Interviewer: The starting design is a 73-residue minibinder against a DUF2642 domain-containing protein from Bacillota, possibly just one domain of it.

Target: MHGLYKVFNSFLNRTVTVFLDGAPTVTAMVVDVDKCSATLLATSGSTIFIPFTEVTAVLEYPTVFPPAPTPA

Starting design: SNEERVKAEIERIFREHGKVVKVHVQPSGVSAEKAIEVRQAPIDAALRENVRRVVIIVPENGDMMIINIEILN

This is the structural model for those sequences.
């Protein structure tokens, strides 16, 4: 549990994709982390409560995206 | 060790796709077979997307292997 708290806390205020055991993935921003769960905020405004026991993986996206080619 | 085998396999997969990674696997009692099974979907997704870090959590028999992958390029 303590290792997962530190891991999720490192994602605070970052957009992540969370892989779940037996459920579709969730992509949202981590807005709160406690000892056994994380709270994510989707772009829709919905909050998503995820117990750490349901998590199989987390993907973190960069804060700075590669620049797109500028149209002429 | 199970951890070293898992780390080496992950490093190989990313390297084959042109990615430089730093992999850390916490010591655990979790089997390499379980870790290999669990890692497939998140790694496939990370290779398709612009991702900076992947954490994979592999529970087995009350123990837990945590795999931390930092993508450096």
């Amino acid at each position: 549990m303590h290792g997962l708290y530190k891991v999720f806390n490192s994602f605070l205020n970052r957009t992540v994709t969370v892989f779940l055991d037996g459920a579709p993935t969730v992509t949202a921003m981590v807005v709160d982390v406690d000892k056994c769960s994380a709270t994510l905020l989707a772009t829709s405004g919905s909050t998503i409560f995820i117990p750490f026991t349901e998590v199989t993986a987390v993907l973190e996206y960069p804060t700075v995206f590669p620049p797109a080619p500028t149209p002429a | 060790s199970n951890e070293e085998r898992v780390k080496a396999e992950i490093e190989r997969i990313f390297r084959e796709h042109g990615k430089v990674v730093k992999v850390h696997v916490q010591p655990s009692g979790v089997s390499a077979e379980k870790a290999i099974e669990v890692r497939q979907a998140p790694i496939d997704a990370a290779l398709r997307e612009n991702v900076r870090r992947v954490v994979i959590i592999v529970p087995e028999n009350g123990d837990m292997m945590i795999i931390n992958i930092e993508i450096l390029n």

How does the binder sit?

Designer: Its second strand pairs with a target strand: binder Arg52 and Arg53 make backbone hydrogen bonds with target Glu60, Val55 with target Val58, and Ile57 with target Thr56. The preceding loop, Glu49 to Val51, lies against target Leu59, Tyr61 and Pro62. Pro42, in the binder's second helix, rests on target Phe19 and Ala57, while Met64 and Ile66, in its third strand, meet target Leu4. Nothing here is measured; all structures and effects on binding are a model's predictions.

Interviewer: Each trial alters the template, meaning the best binder so far. What comes of arginine 53 to glutamate?

Designer: Predicted binding is reduced. The backbone pairing and the contact with target Phe11 survive, but the hydrogen bond to target Ser10 goes, and a negative charge now sits near target Glu60. Repulsion probably contributes. Binder Ile57 and Met64 also lose touch with target Val55 and Leu4, respectively.

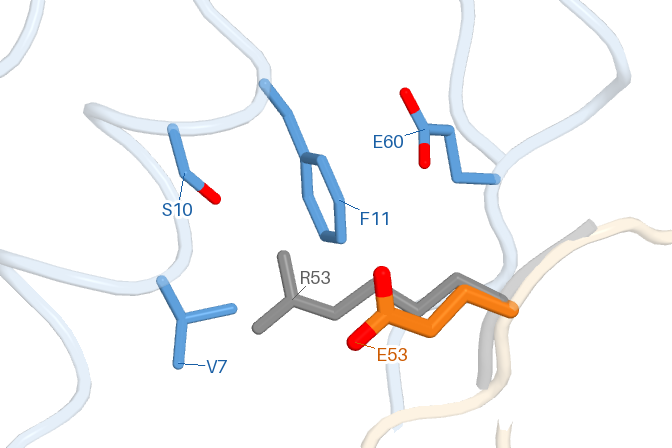
Arginine 53 to glutamate, with the old side chain gray, the new one orange, and target Val7, Ser10, Phe11 and Glu60 blue. These views use one predicted model apiece and draw its polar contacts as dashes; the text follows the consensus of the predictions, so the two can differ.

Interviewer: And alanine 45 to lysine, in the second helix?

Designer: Predicted affinity is higher, and this becomes the template. Alanine only grazes target Phe19 and Leu59, whereas lysine lies against both and reaches target Thr17. Lysine has a long hydrocarbon stem beneath its charge, which likely covers surface that a methyl group leaves exposed.

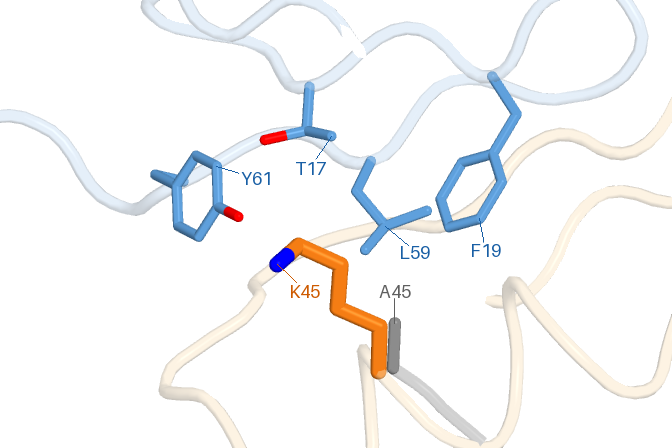
Alanine 45 to lysine, with target Thr17, Phe19, Leu59 and Tyr61.

Interviewer: What about isoleucine 56 to valine, in the second strand?

Designer: Predicted binding is essentially unchanged, so Ile56 stays. Either residue just brushes target Thr56 and Ala57, so trimming a carbon seems to remove little from the interface.

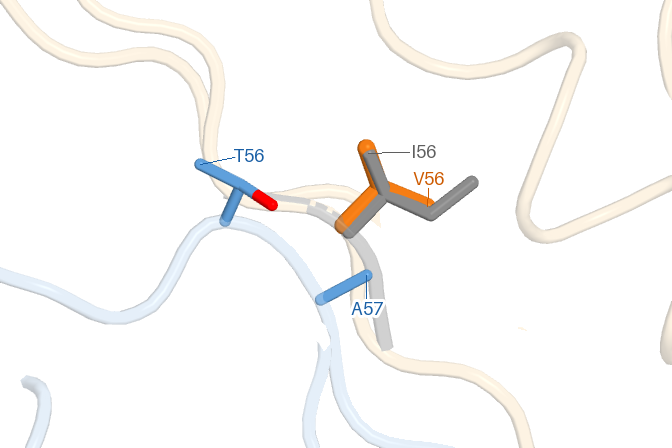
Isoleucine 56 to valine, with target Thr56 and Ala57.

Interviewer: How does arginine 52 to methionine fare?

Designer: Predicted affinity is about the same, and the template keeps arginine. Methionine gives up the salt bridge to target Glu60, but also removes a positive charge near target Arg14. It retains the backbone bond and the packing against target Glu60 and Pro62, adding Tyr61. Elsewhere, binder Arg39 gains a hydrogen bond to the backbone of target Thr56, while binder Ile57 loses target Val55. The gains and losses may cancel.

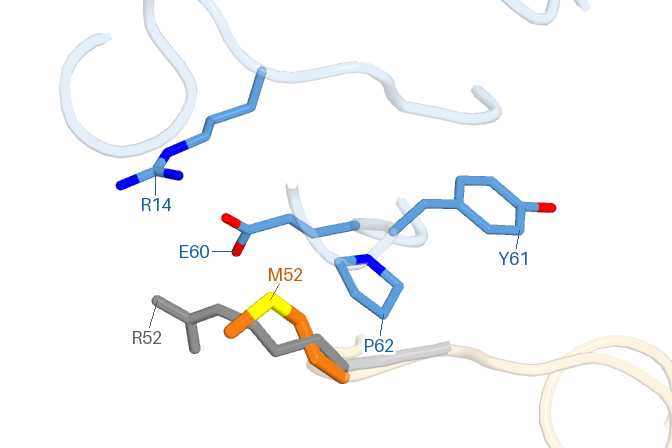
Arginine 52 to methionine, with target Arg14, Glu60, Tyr61 and Pro62.

Interviewer: In the loop, what does asparagine 50 to valine do?

Designer: Predicted binding is sharply reduced. Asn50 rests against target Pro62, but the valine variant cannot be placed reliably on the target. Asparagine can adopt turn conformations that branched valine disfavors, so the loop's shape may be at stake.

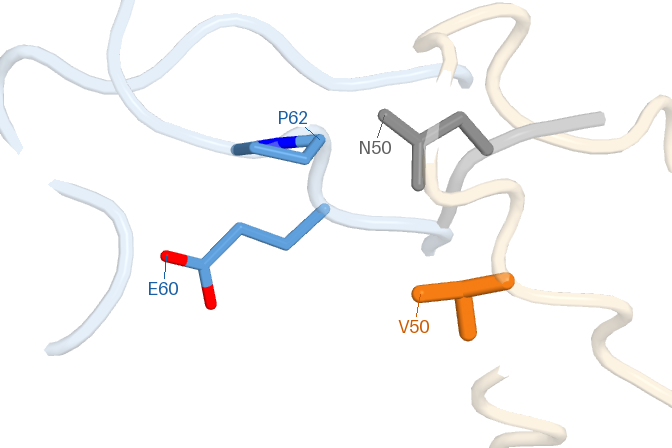
Asparagine 50 to valine, overlaid on the template's pose, with target Glu60 and Pro62.

Interviewer: And next door, glutamate 49 to leucine?

Designer: Predicted affinity is much lower. Glutamate both touches target Tyr61 and hydrogen bonds to it. Leucine keeps the contact, but its side chain cannot make that bond, which is a plausible cause. Binder Lys45 and Ile57 also part from target Thr17 and Val55, respectively, although binder Ile66 picks up target Gly3.

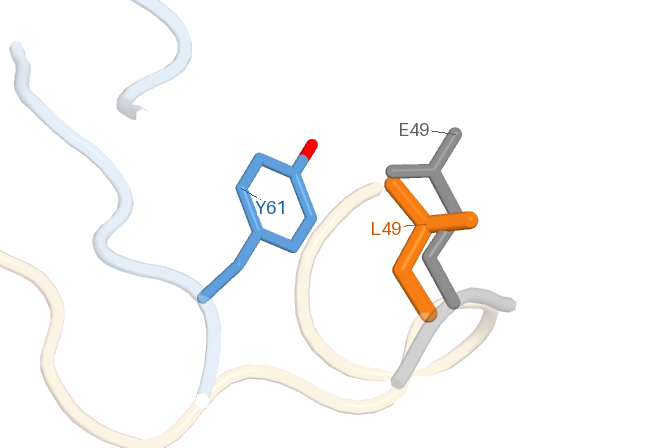
Glutamate 49 to leucine, with target Tyr61.

Interviewer: What happens with arginine 52 to tyrosine?

Designer: Predicted binding is greatly reduced. Tyrosine keeps the backbone bond and packing with target Glu60, but loses the salt bridge and the contact with target Pro62, and the binder shifts. Since methionine manages without that salt bridge, the likelier problem is a rigid ring where a flexible chain fits.

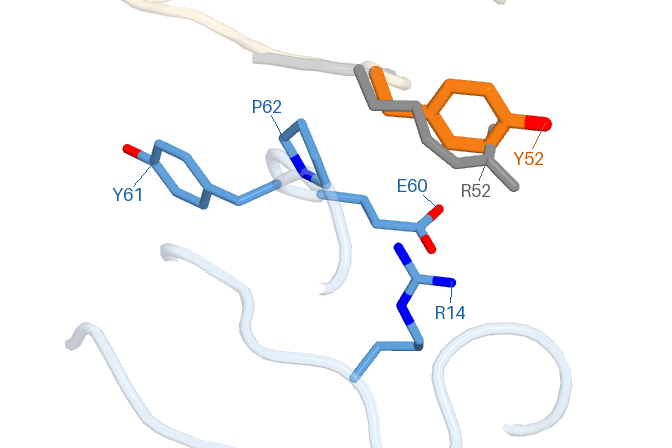
Arginine 52 to tyrosine, with target Arg14, Glu60, Tyr61 and Pro62.

Interviewer: How about isoleucine 56 to phenylalanine?

Designer: That leaves predicted affinity roughly level, and it is not carried forward. The ring settles against target Ala57, which isoleucine only skims, and binder Ile66 gains contact with target Leu4. The added contacts do not explain why no benefit follows.

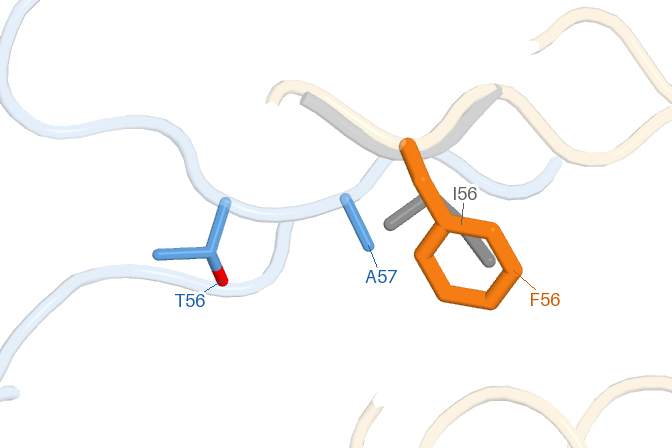
Isoleucine 56 to phenylalanine, with target Thr56 and Ala57.

Interviewer: What does the trial of arginine 53 to tyrosine show?

Designer: Far lower predicted affinity. In the current template, arginine hydrogen bonds to target Ser10, leans on Phe11 and forms a salt bridge with Glu60. With tyrosine, no dependable binding arrangement emerges. A stiff, uncharged ring presumably cannot serve all those partners.

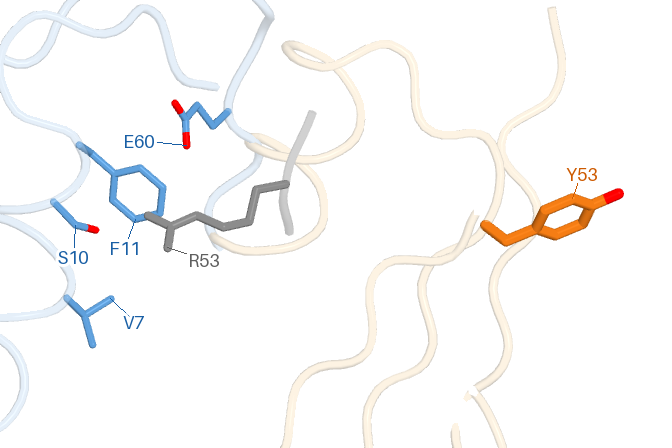
Arginine 53 to tyrosine, overlaid on the template's pose, with target Val7, Ser10, Phe11 and Glu60.

Interviewer: And valine 51 to leucine, in the loop?

Designer: Predicted binding is strongly reduced. Valine nestles against target Leu59 and Tyr61, while the leucine variant's placement is uncertain. Both are hydrophobic, so shape is the likely issue: leucine is longer and branches farther from the backbone.

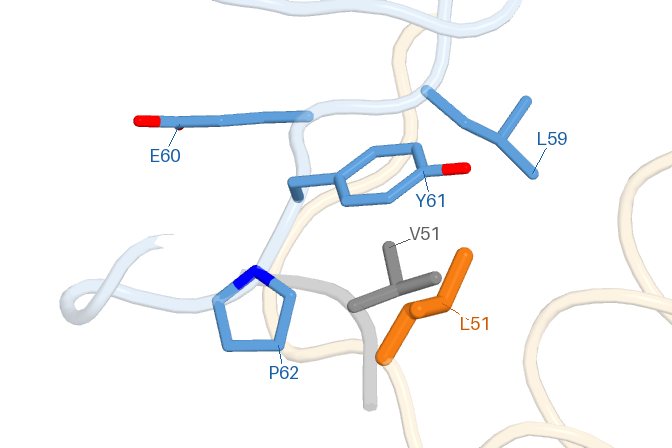
Valine 51 to leucine, with target Leu59, Glu60, Tyr61 and Pro62.

Interviewer: Where does asparagine 50 to tyrosine lead?

Designer: To much lower predicted affinity. The binder sits differently, with tyrosine against target Pro69 where asparagine meets Pro62. Together with the valine result, this suggests that the original fit depends on a small polar residue in this part of the loop.

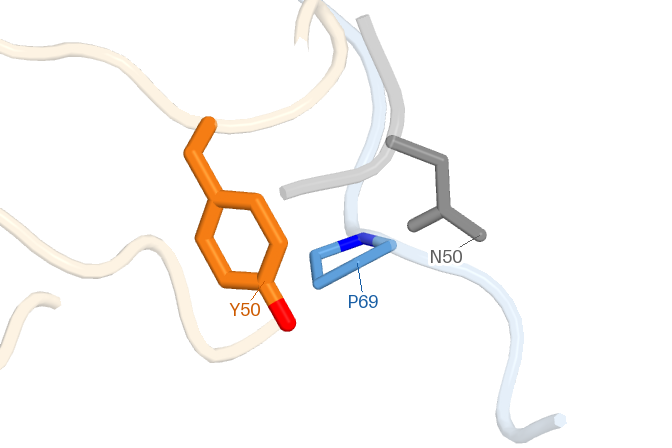
Asparagine 50 to tyrosine, with the template overlaid on the new pose and target Pro69 drawn.

Interviewer: What about valine 54 to isoleucine, in the second strand?

Designer: Predicted binding is about unchanged, and valine remains. Both residues contact target Leu59, so there appears to be room for the extra carbon. Binder Arg52 is no longer close to the like charge of target Arg14, with no evident benefit.

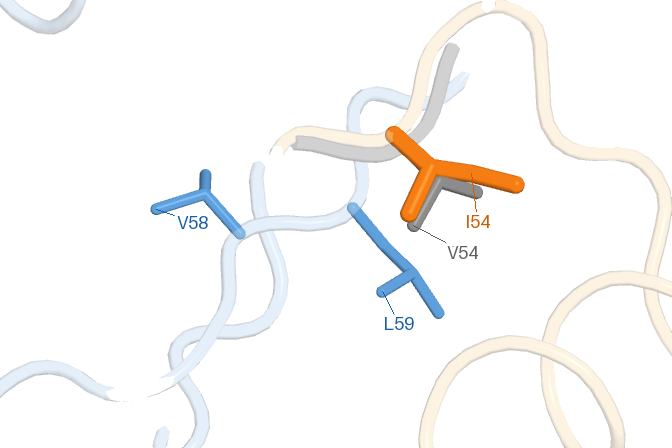
Valine 54 to isoleucine, with target Val58 and Leu59.

Interviewer: Back in the helix, how does lysine 45 to asparagine do?

Designer: Predicted affinity is lower, so lysine stays. Asparagine still touches target Phe19 but loses Thr17 and Leu59. Like alanine, it is shorter than lysine, which supports the idea that reach matters here.

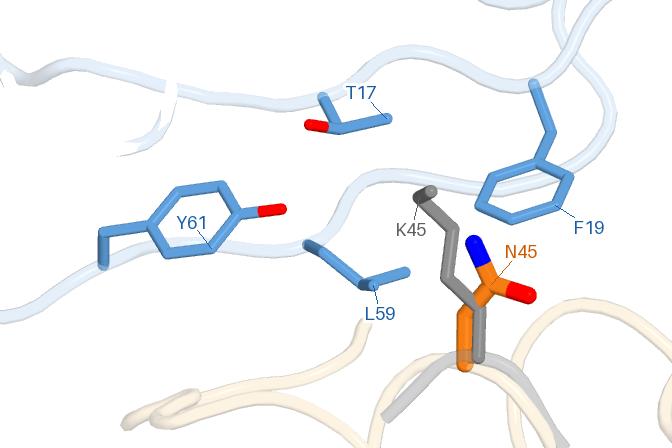
Lysine 45 to asparagine, with target Thr17, Phe19, Leu59 and Tyr61.

Interviewer: And arginine 53 to valine?

Designer: Predicted binding is heavily reduced, and the modelled complex is unreliable. Valine generally suits strands, but its side chain can supply neither the hydrogen bond to target Ser10 nor the salt bridge to Glu60. Glutamate, tyrosine and valine all fall short, suggesting that arginine's combination of length, charge and hydrogen bonding counts.

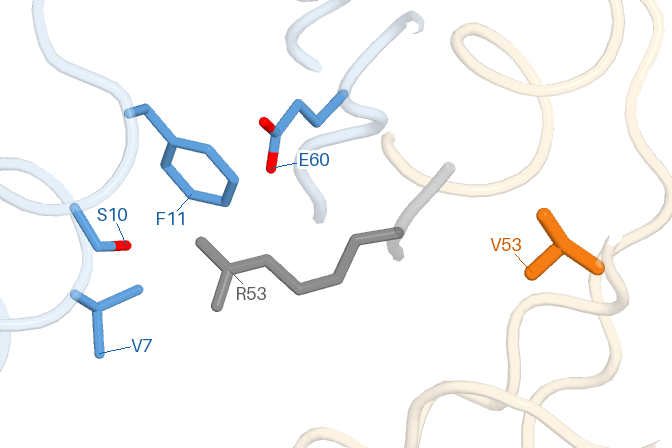
Arginine 53 to valine, overlaid on the template's pose, with target Val7, Ser10, Phe11 and Glu60.

Interviewer: What follows from alanine 46 to tryptophan, in the second helix?

Designer: Predicted affinity is far lower. Alanine makes only glancing contact with target Leu59, and the tryptophan variant finds no convincing position. There may be too little space for so large a side chain, though there are no trustworthy new contacts to confirm that.

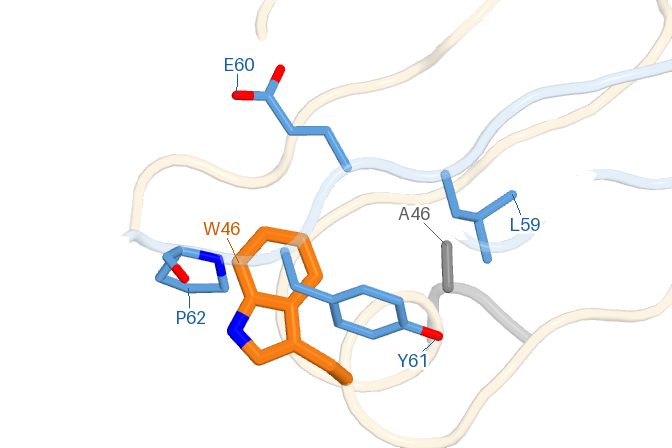
Alanine 46 to tryptophan, overlaid on the template's pose, with target Leu59, Glu60, Tyr61 and Pro62.

Interviewer: How does glutamate 49 to valine turn out?

Designer: This substitution greatly reduces predicted binding. How the variant would sit is unclear. Like leucine, valine lacks the side-chain oxygens to hydrogen bond with target Tyr61, so the same loss may be responsible.

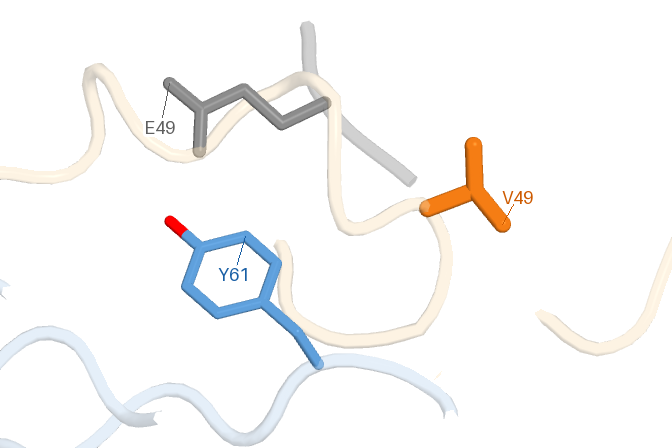
Glutamate 49 to valine, overlaid on the template's pose, with target Tyr61.

Interviewer: And glutamate 49 to proline?

Designer: Again, predicted affinity is much lower. The binder takes up a different position, and the hold on target Tyr61 is gone, with proline making no consistent target contact. Besides removing the hydrogen bond, proline restricts the backbone and may reshape the loop.

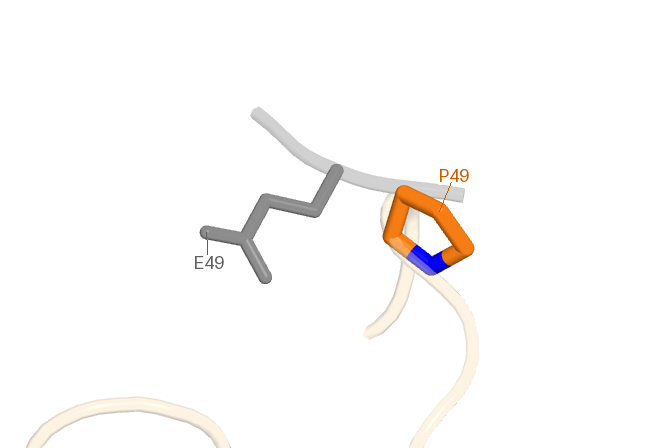
Glutamate 49 to proline, with the template overlaid on the new pose and no target residue near enough to draw.

Interviewer: What about proline 59 to arginine, in the second strand?

Designer: Predicted binding is improved, making this the template. Proline has no lasting contact with the target. Arginine hydrogen bonds to the backbone of target Phe52 and Val55 and lies against Thr53. Unlike proline, it can donate hydrogen bonds, and it probably anchors this end of the strand.

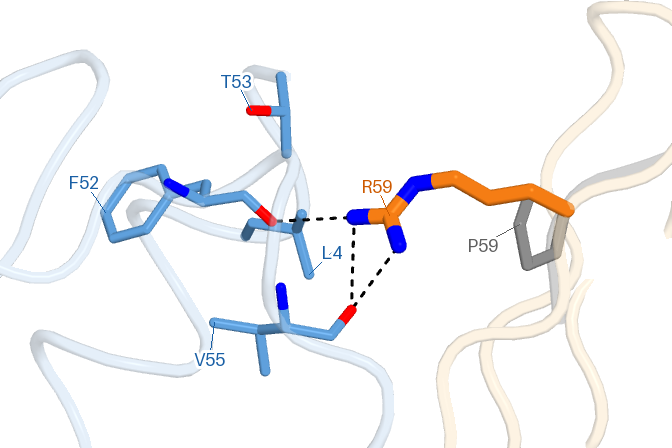
Proline 59 to arginine, with target Leu4, Phe52, Thr53 and Val55.

Interviewer: Which design is best overall?

Designer: The one combining alanine 45 to lysine with proline 59 to arginine. Its predicted affinity is higher than the starting design's, and its interface is modelled with confidence.

Final design: SNEERVKAEIERIFREHGKVVKVHVQPSGVSAEKAIEVRQAPIDKALRENVRRVVIIVRENGDMMIINIEILN

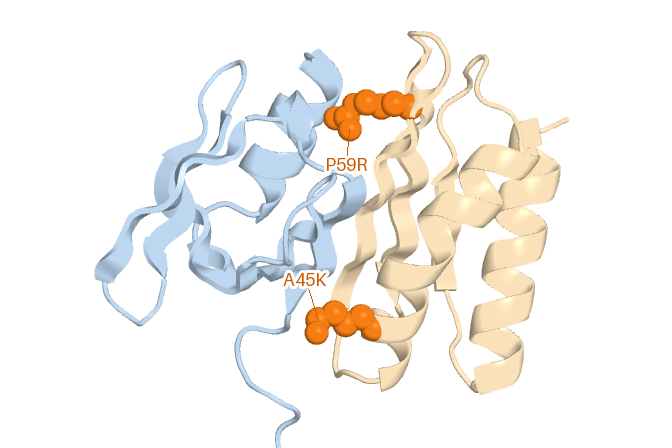
The final complex, with the target pale blue, the binder pale orange, and the substituted Lys45 and Arg59 side chains as orange spheres.

Interviewer: So what does this target want from a binder?

Designer: The predictions favor a strand paired with target Thr56 through Glu60, supported by hydrophobic side chains: binder Val54 on target Leu59, Val55 on target Val7 and Phe11, Ile57 and Met64 on target Leu4, and Pro42 on target Phe19 and Ala57.

Around that core, they favor long side chains on the binder. Lys45 spans target Thr17, Phe19 and Leu59, Arg53 reaches target Ser10 and Phe11, and Arg59 bonds to the target's backbone. In the binder's loop, they favor Glu49 as a hydrogen-bond partner for target Tyr61, small polar Asn50 and compact Val51.

There is some latitude, as predicted binding holds with methionine at binder position 52, isoleucine at 54, and valine or phenylalanine at 56. The substitutions to avoid, on these predictions, are short residues at 45, great bulk at 46, tyrosine at 52, and acidic or uncharged replacements at 53. The loop from 49 to 51 calls for particular care, since every substitution tried there sharply lowers predicted affinity.